# A nanobody against a HicB-like antitoxin

The surface covered by this nanobody consisted of several β-strands and a neighboring helix, with aromatic and aliphatic side chains lying beside acidic ones and exposed backbone. It belongs to a HicB-like antitoxin domain-containing protein from the Patescibacteria group. None of the binders here was made or assayed, so all structures and effects on binding are computed predictions.

Target sequence: MVKQLILTTKIWKEGRWFVAYSPEFEVASQGKTKEEAEKNLKIAINLFLETAKKKGTLLQILKESGFIKEKNDWLMPSIIIFPFEVKV

Starting nanobody: QVQLQESGGGLVQAGSSLRLACAATGSIIRIIRMGWYRQAPGKQRGMVAIIRSDGSTKYADSVKGRFTISRDNAKNTVYLQMNSLKPEDTATYYCHARALSADSPDGFSQDYWGQGTQVTVSS

The predicted pose of the binder on its target:
Amino acid sequence: MVKQLILTTKIWKEGRWFVAYSPEFEVASQGKTKEEAEKNLKIAINLFLETAKKKGTLLQILKESGFIKEKNDWLMPSIIIFPFEVKV
Amino acid sequence: QVQLQESGGGLVQAGSSLRLACAATGSIIRIIRMGWYRQAPGKQRGMVAIIRSDGSTKYADSVKGRFTISRDNAKNTVYLQMNSLKPEDTATYYCHARALSADSPDGFSQDYWGQGTQVTVSS
């Protein structure tokens, strides 16, 4: 059974809104502050996962998101963040 | 809210091509992904092609190599180029978008659907 997932969040500003995005589940939220957007994203993710659990699709969604099941845990895919110099 | 307007459907002979377009309008903060689903009579609506905000795509196996999804970000418009059409492609094609709207009461992304455009492929 899934106990805890490690998820990534990308937050940026669109006009006067902060947008928070979950790449794993392709769910987004907005808020007037970073904190509000993140709070709303967590609510949206919980609703998404509860729906998937009730439909019996949760495990397939996790696999399609790149998680790998190891015994009783789900290992997140590797995430690499690196600097890249761009000539403009 | 967000409105989706499809165009480009019609009746064609097998082996022909069609290009569908879908424009998204409204109080859009961000489009997460757009795509095309189709439904033939008596069948469930199924994914045909999706394009995400990062440009990545996904296709149903039945259309790989024949259909191409593309996007014009400046116009919030996606296109579906359908080549080598088969009678099995006959369906109502629905545009789908997952998007953040400035008018969203819940403060998170929602799914929007167009009214559908008919594609009929005769043998």

Numbering runs sequentially along each chain and follows no antibody scheme. All mutations were in the nanobody, and each variant was built on and compared with the baseline, the best design up to that point.

## CDR1 and CDR3 on the target's strands

The first variant combined R to Y at position 98 with A to P at position 102, both in CDR3. R98 had hydrogen-bonded to the backbone of target E26, while A102 grazed target W17 and Q30. Predicted affinity rose, and the pair entered the baseline. P102 packed against W17, Y98 only brushed the target, and binder R33 picked up a bond to the E26 backbone. Proline may have stiffened the loop, though either mutation could account for the gain.

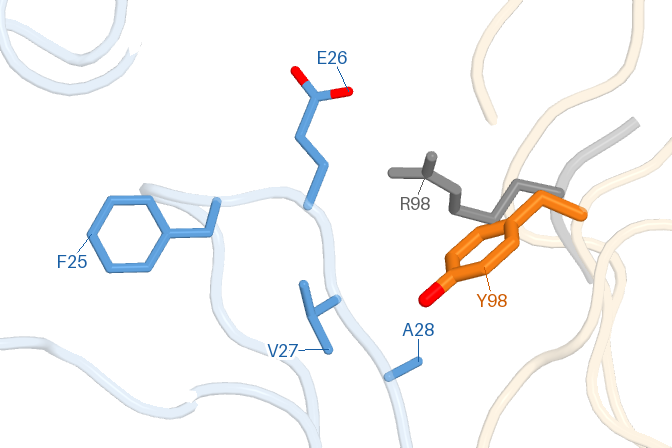
R to Y at position 98 beside target F25, E26, V27 and A28, with the old side chain gray, the new one orange and the target blue. These views use one predicted model apiece and draw its polar contacts as dashes; the discussion ignores those that don't recur across predictions.

In CDR1, I to T at position 29 came with R to N at position 33. I29 had rested on target E14, W17 and Q30, and R33 had held target E26 by a salt bridge and a hydrogen bond. The modelled interaction got weaker. T29 kept W17 and hydrogen-bonded to Q30, but N33 hardly reached E26. A short, neutral amide probably could not replace arginine opposite that acid.

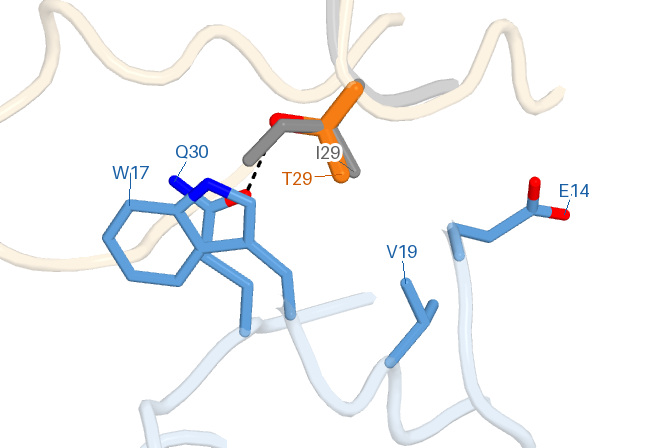
I to T at position 29, with target E14, W17, V19 and Q30.

Another variant changed S to T at positions 101 and 109, where the serines made backbone hydrogen bonds to target Q30 and A28, respectively. This was predicted to be deleterious. Both bonds survived and T109 added contact with A28, so the contacts did not explain the loss.

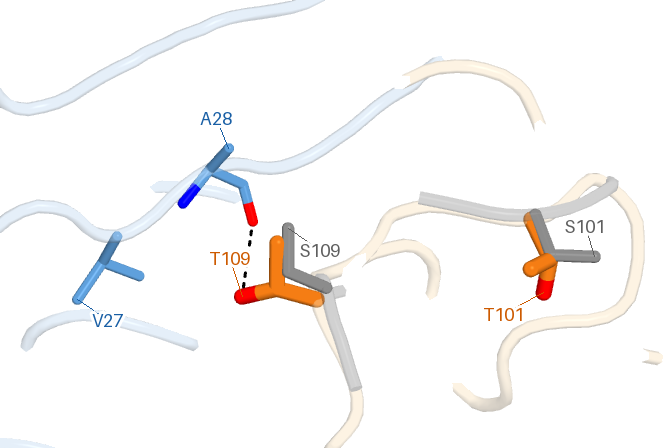
S to T at positions 109 and 101, with target V27 and A28.

L to T at position 100 replaced a leucine lying across target V19, A28, S29 and Q30. The mutation was predicted to be neutral, and the baseline kept leucine. T100 packed only on Q30, but binder Y98 settled onto target V27 and bonded to the A28 backbone, perhaps compensating.

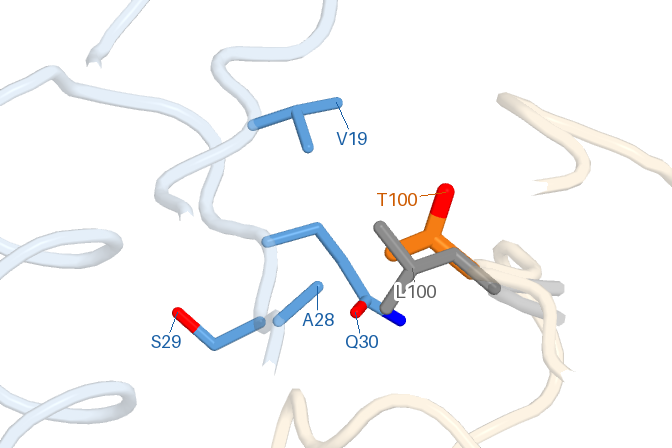
L to T at position 100, with target V19, A28, S29 and Q30.

I to V at position 29 trimmed one carbon from the side chain touching target E14, W17 and Q30. This was expected to enhance affinity, and valine was carried forward. V29 let go of Q30 and binder L100 lost target A28. Meanwhile, Y98 gained V27 packing and a bond to the A28 backbone, and binder D106 formed a backbone bond to target N40. The smaller hydrophobic residue may have let CDR3 seat differently.

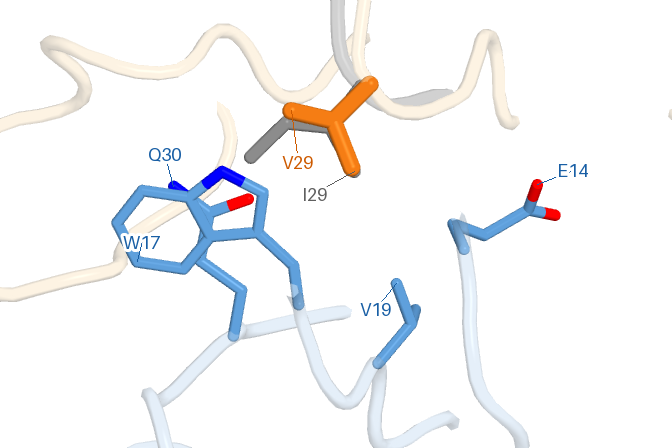
I to V at position 29, with target E14, W17, V19 and Q30.

## CDR3 between the strands and the helix

P to A at position 102 was paired with D to Y at position 106. The proline had been skimming target W17 and Q30, and the aspartate supplied the backbone bond to target N40. Predicted affinity fell. That bond disappeared, along with Y98's hold on target V27 and A28, suggesting that one or both mutations had shifted the loop.

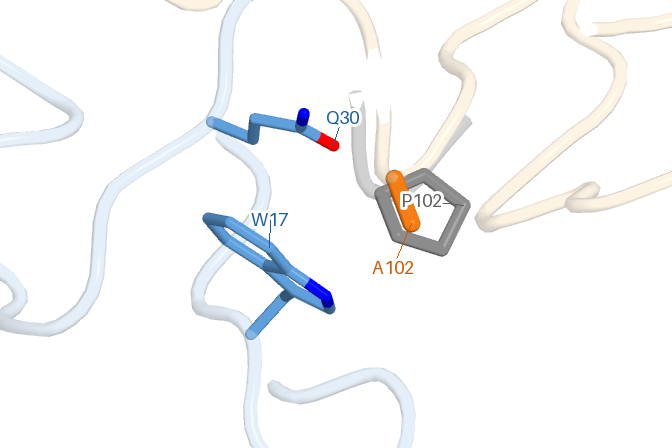
P to A at position 102, with target W17 and Q30.

D to T at position 106 and S to K at position 109 altered the residues hydrogen-bonded to target N40 and A28. The combination was predicted to be damaging. T106 made only glancing contacts, K109 made no stable ones, and binder F108 lost N40. A long, charged lysine plausibly fitted badly where the two backbones met.

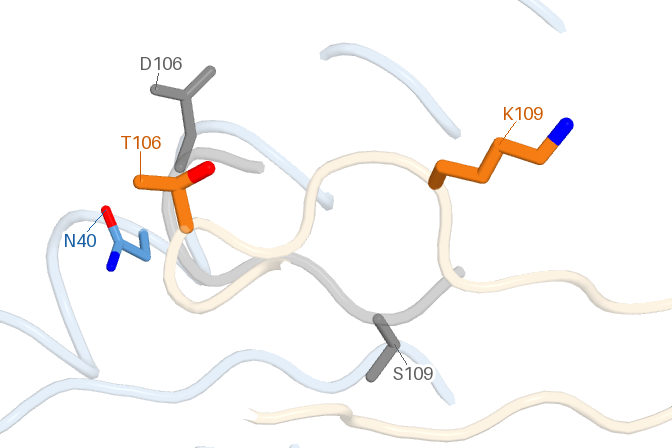
S to K at position 109 and D to T at position 106 near target N40, with the old binder superimposed on the new pose.

Next came Y to R at position 98 and F to G at position 108. Y98 had engaged target V27 and A28, while F108 covered N40, I43, A44 and L47 on the target helix. The modelled interaction became much weaker. R98 returned to the E26 backbone, displacing R33's bond there, and G108 scarcely touched the target. Leaving the hydrophobic helix face uncovered was a likely part of the cost.

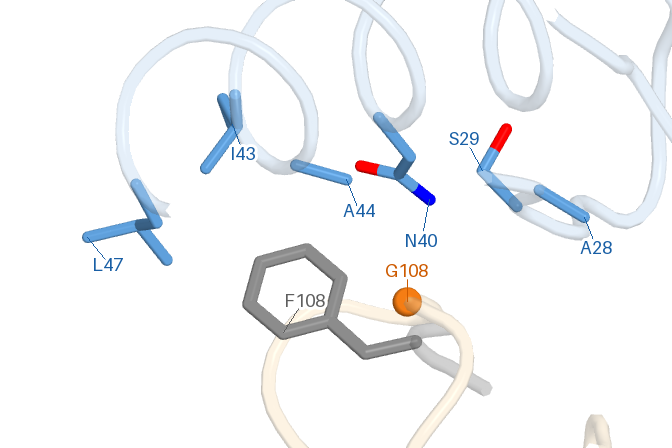
F to G at position 108, with target A28, S29, N40, I43, A44 and L47.

One variant joined I to L at position 32, Y to R at position 98, P to A at position 102 and G to F at position 107. On the target, I32 had packed on Y21 and A28, Y98 had held V27 and A28, P102 had grazed W17 and Q30, and G107 had paired with the Q30 backbone. Predicted affinity dropped sharply. L32 and F107 added packing, but R98 barely made contact, and the bonds from R33 to the E26 backbone and from D106 to N40 were lost. Extra packing apparently did not make up for these losses.

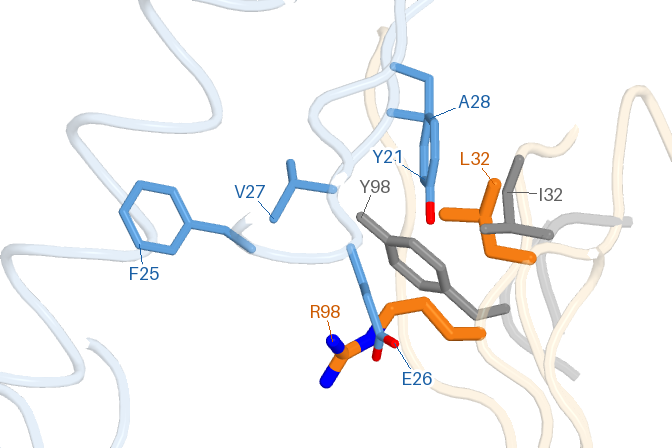
I to L at position 32 and Y to R at position 98, with target Y21, F25, E26, V27 and A28.

Within CDR3, Y to R at position 98 accompanied L to Y at position 100, F to Y at position 108 and S to F at position 109. The original residues had spanned target V19, the strand from V27 to Q30, and the helix. The set was predicted to be strongly deleterious. No reliable binding pose emerged, so crowding by the larger side chains remained only a guess.

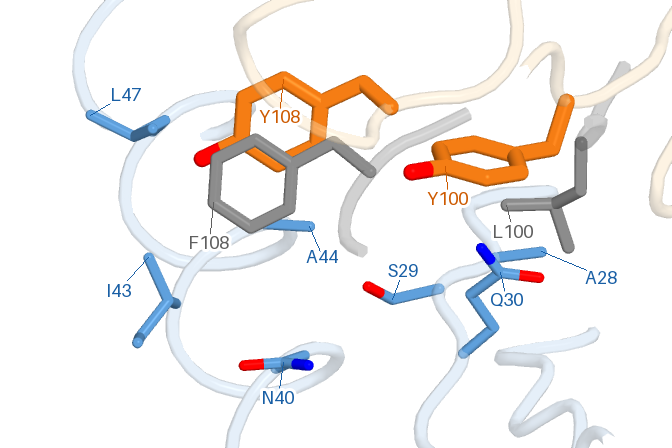
F to Y at position 108 and L to Y at position 100, with target A28, S29, Q30, N40, I43, A44 and L47.

P to I at position 102, alone, replaced the proline lightly touching target W17 and Q30. It was expected to reduce affinity. I102 was similarly peripheral, brushing target R16 and W17, which suggested that proline mattered more for loop shape than for contact.

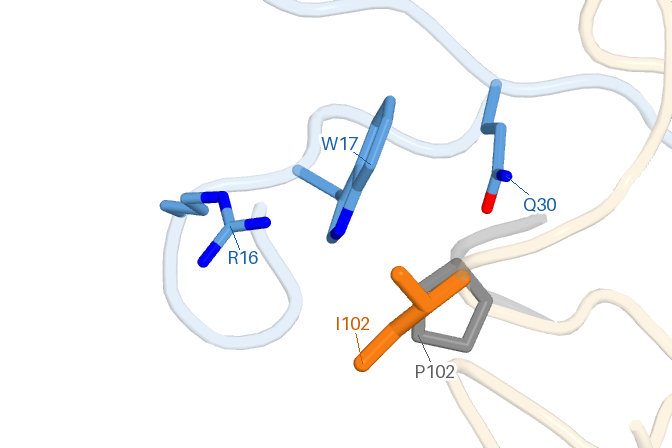
P to I at position 102, with target R16, W17 and Q30.

L to P at position 100 removed the leucine packed on target V19, S29 and Q30. Predicted affinity fell steeply, and the complex could not be modelled with confidence. Since threonine had been tolerated, lost packing seemed a less likely cause than proline's restricted backbone and missing amide hydrogen.

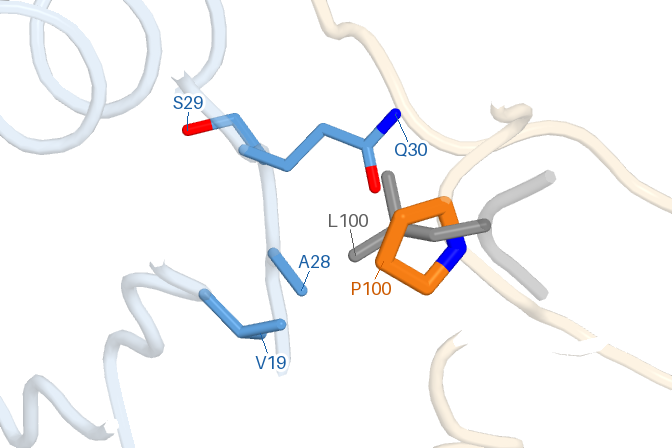
L to P at position 100, with target V19, A28, S29 and Q30.

## The aromatic patch and the adjoining CDR3 contacts

I to F at position 32 and S to R at position 53 were tried together with F to I at position 108 and S to G at position 109. I32 had touched target Y21 and A28, and S53 had no stable partner. F108 had covered the helix, and S109 had bonded to the A28 backbone. The combination was predicted to be beneficial, and all four joined the baseline.

F32 reached target W12 and V19 as well as Y21 and A28. I108 kept I43 and A44, G109 preserved the backbone pairing, and R53 made no lasting contact. An aromatic ring filling the patch between W12 and Y21 was a plausible source of the gain, but no mutation was isolated.

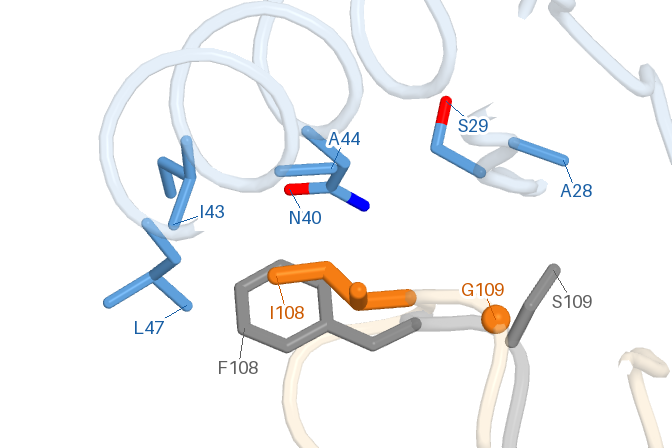
F to I at position 108 and S to G at position 109, with target A28, S29, N40, I43, A44 and L47.

L to F at position 100 was combined with I to V at position 108. The leucine had lain on target V19, S29 and Q30, the isoleucine on target I43 and A44. The modelled interaction weakened greatly. V108 kept both partners, but F100 traded V19 for A28. Although binder R30 gained contacts, V29 left target W17 and S101 lost its bond to Q30, as if the ring had pushed its neighbors aside.

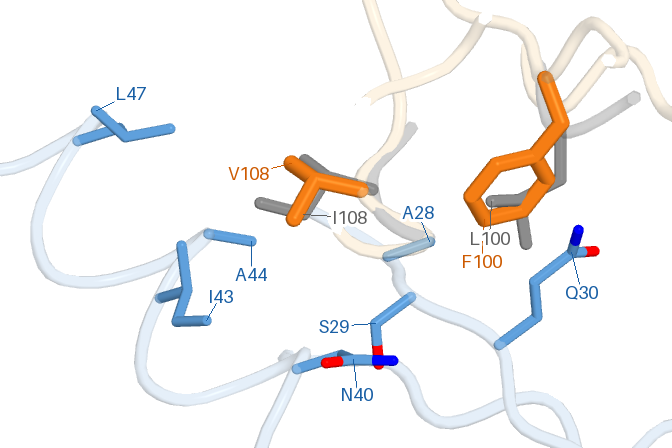
I to V at position 108 and L to F at position 100, with target A28, S29, Q30, N40, I43, A44 and L47.

L to F at position 100 was also made alone, replacing the same leucine over target V19, S29 and Q30. Predicted affinity fell, though less severely. The same V29 and S101 contacts vanished, despite a new salt bridge from binder R53 to target E14. Phenylalanine therefore seemed too bulky here, and the comparison implied that V108 had carried its own cost, perhaps through looser helix packing.

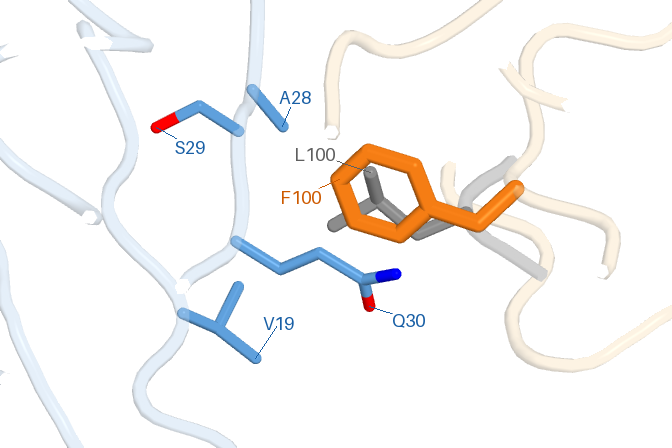
L to F at position 100, with target V19, A28, S29 and Q30.

R to G at position 33 and L to S at position 100 took away a bond to the target E26 backbone and the leucine covering V19, S29 and Q30. The pair was predicted to be highly damaging. The model found no dependable pose, possibly because two separate anchors had been stripped at once.

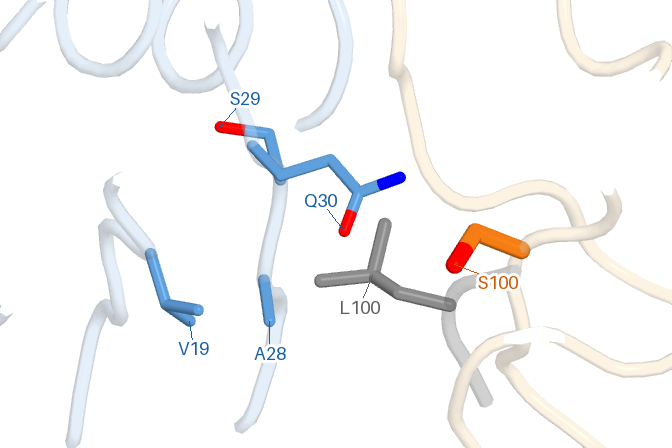
L to S at position 100, with target V19, A28, S29 and Q30.

S to D at position 101 and G to I at position 109 changed residues whose backbones bonded to target Q30 and A28. This was expected to reduce affinity substantially. Both bonds persisted and I109 packed on A28, but Y98 lost target V27 and A28, and R33 lost the E26 backbone. A branched side chain at 109 may have crowded Y98, and the added negative charge may also have contributed.

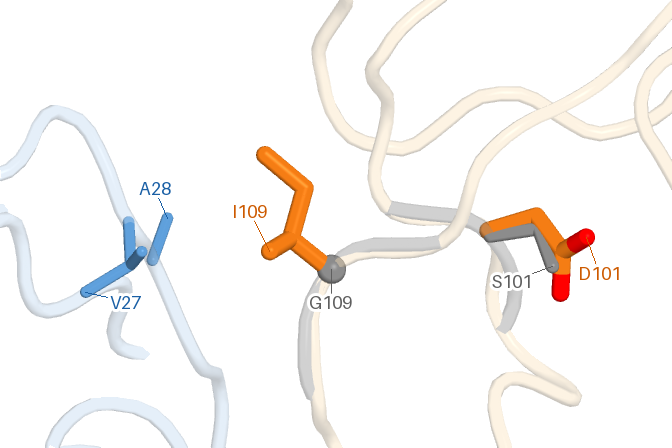
G to I at position 109 and S to D at position 101, with target V27 and A28.

A further variant carried R to K at position 30, F to L at position 32, R to I at position 33 and G to L at position 109. R30 had packed on target W12 and formed a salt bridge with E14, F32 had filled the aromatic patch, and R33 and G109 had bonded to the target backbone. Predicted affinity declined markedly. With no trustworthy pose, the loss could not be traced to any one mutation.

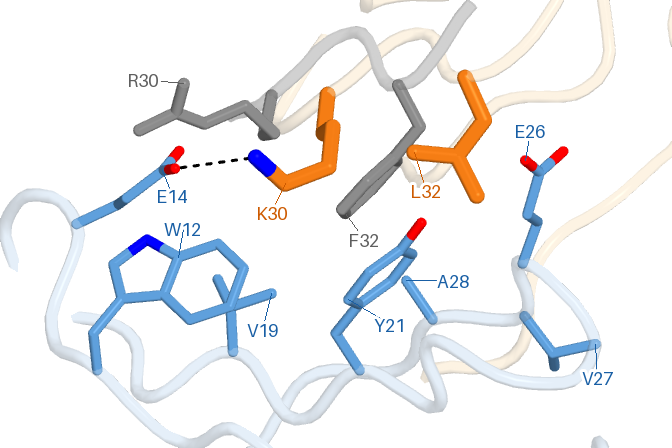
F to L at position 32 and R to K at position 30, with target W12, E14, V19, Y21, E26, V27 and A28.

## The interface as a whole

The best design was the baseline carrying V29, F32, R53, Y98, P102, I108 and G109. Its predicted affinity was far higher than that of the starting nanobody, and its interface was modelled with confidence.

Final nanobody: QVQLQESGGGLVQAGSSLRLACAATGSIVRIFRMGWYRQAPGKQRGMVAIIRRDGSTKYADSVKGRFTISRDNAKNTVYLQMNSLKPEDTATYYCHAYALSPDSPDGIGQDYWGQGTQVTVSS

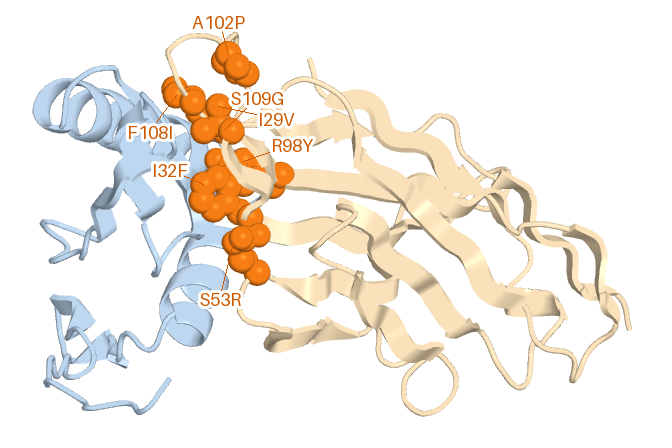
The final complex, with the target pale blue, the binder pale orange and side chains that differ from the start as orange spheres.

The predictions favored a binder that followed the target's strand backbone, with Y98 and G109 bonding to target A28, and S101 and G107 to target Q30. Around these bonds they favored fitted hydrophobic side chains: valine at 29 on target W17, phenylalanine at 32 between W12 and Y21, leucine at 100 over V19, and isoleucine at 108 on I43 and A44. Arginines at 30, 33 and 52 met the target's acidic E14 and E26, while proline at 102 probably shaped CDR3.

The predictions argued against proline or phenylalanine at 100 and against shrinking 108 below isoleucine. On the weaker evidence of combined mutations, they also disfavored replacing R33 or D106, restoring arginine at 98, and putting anything larger than serine at 109.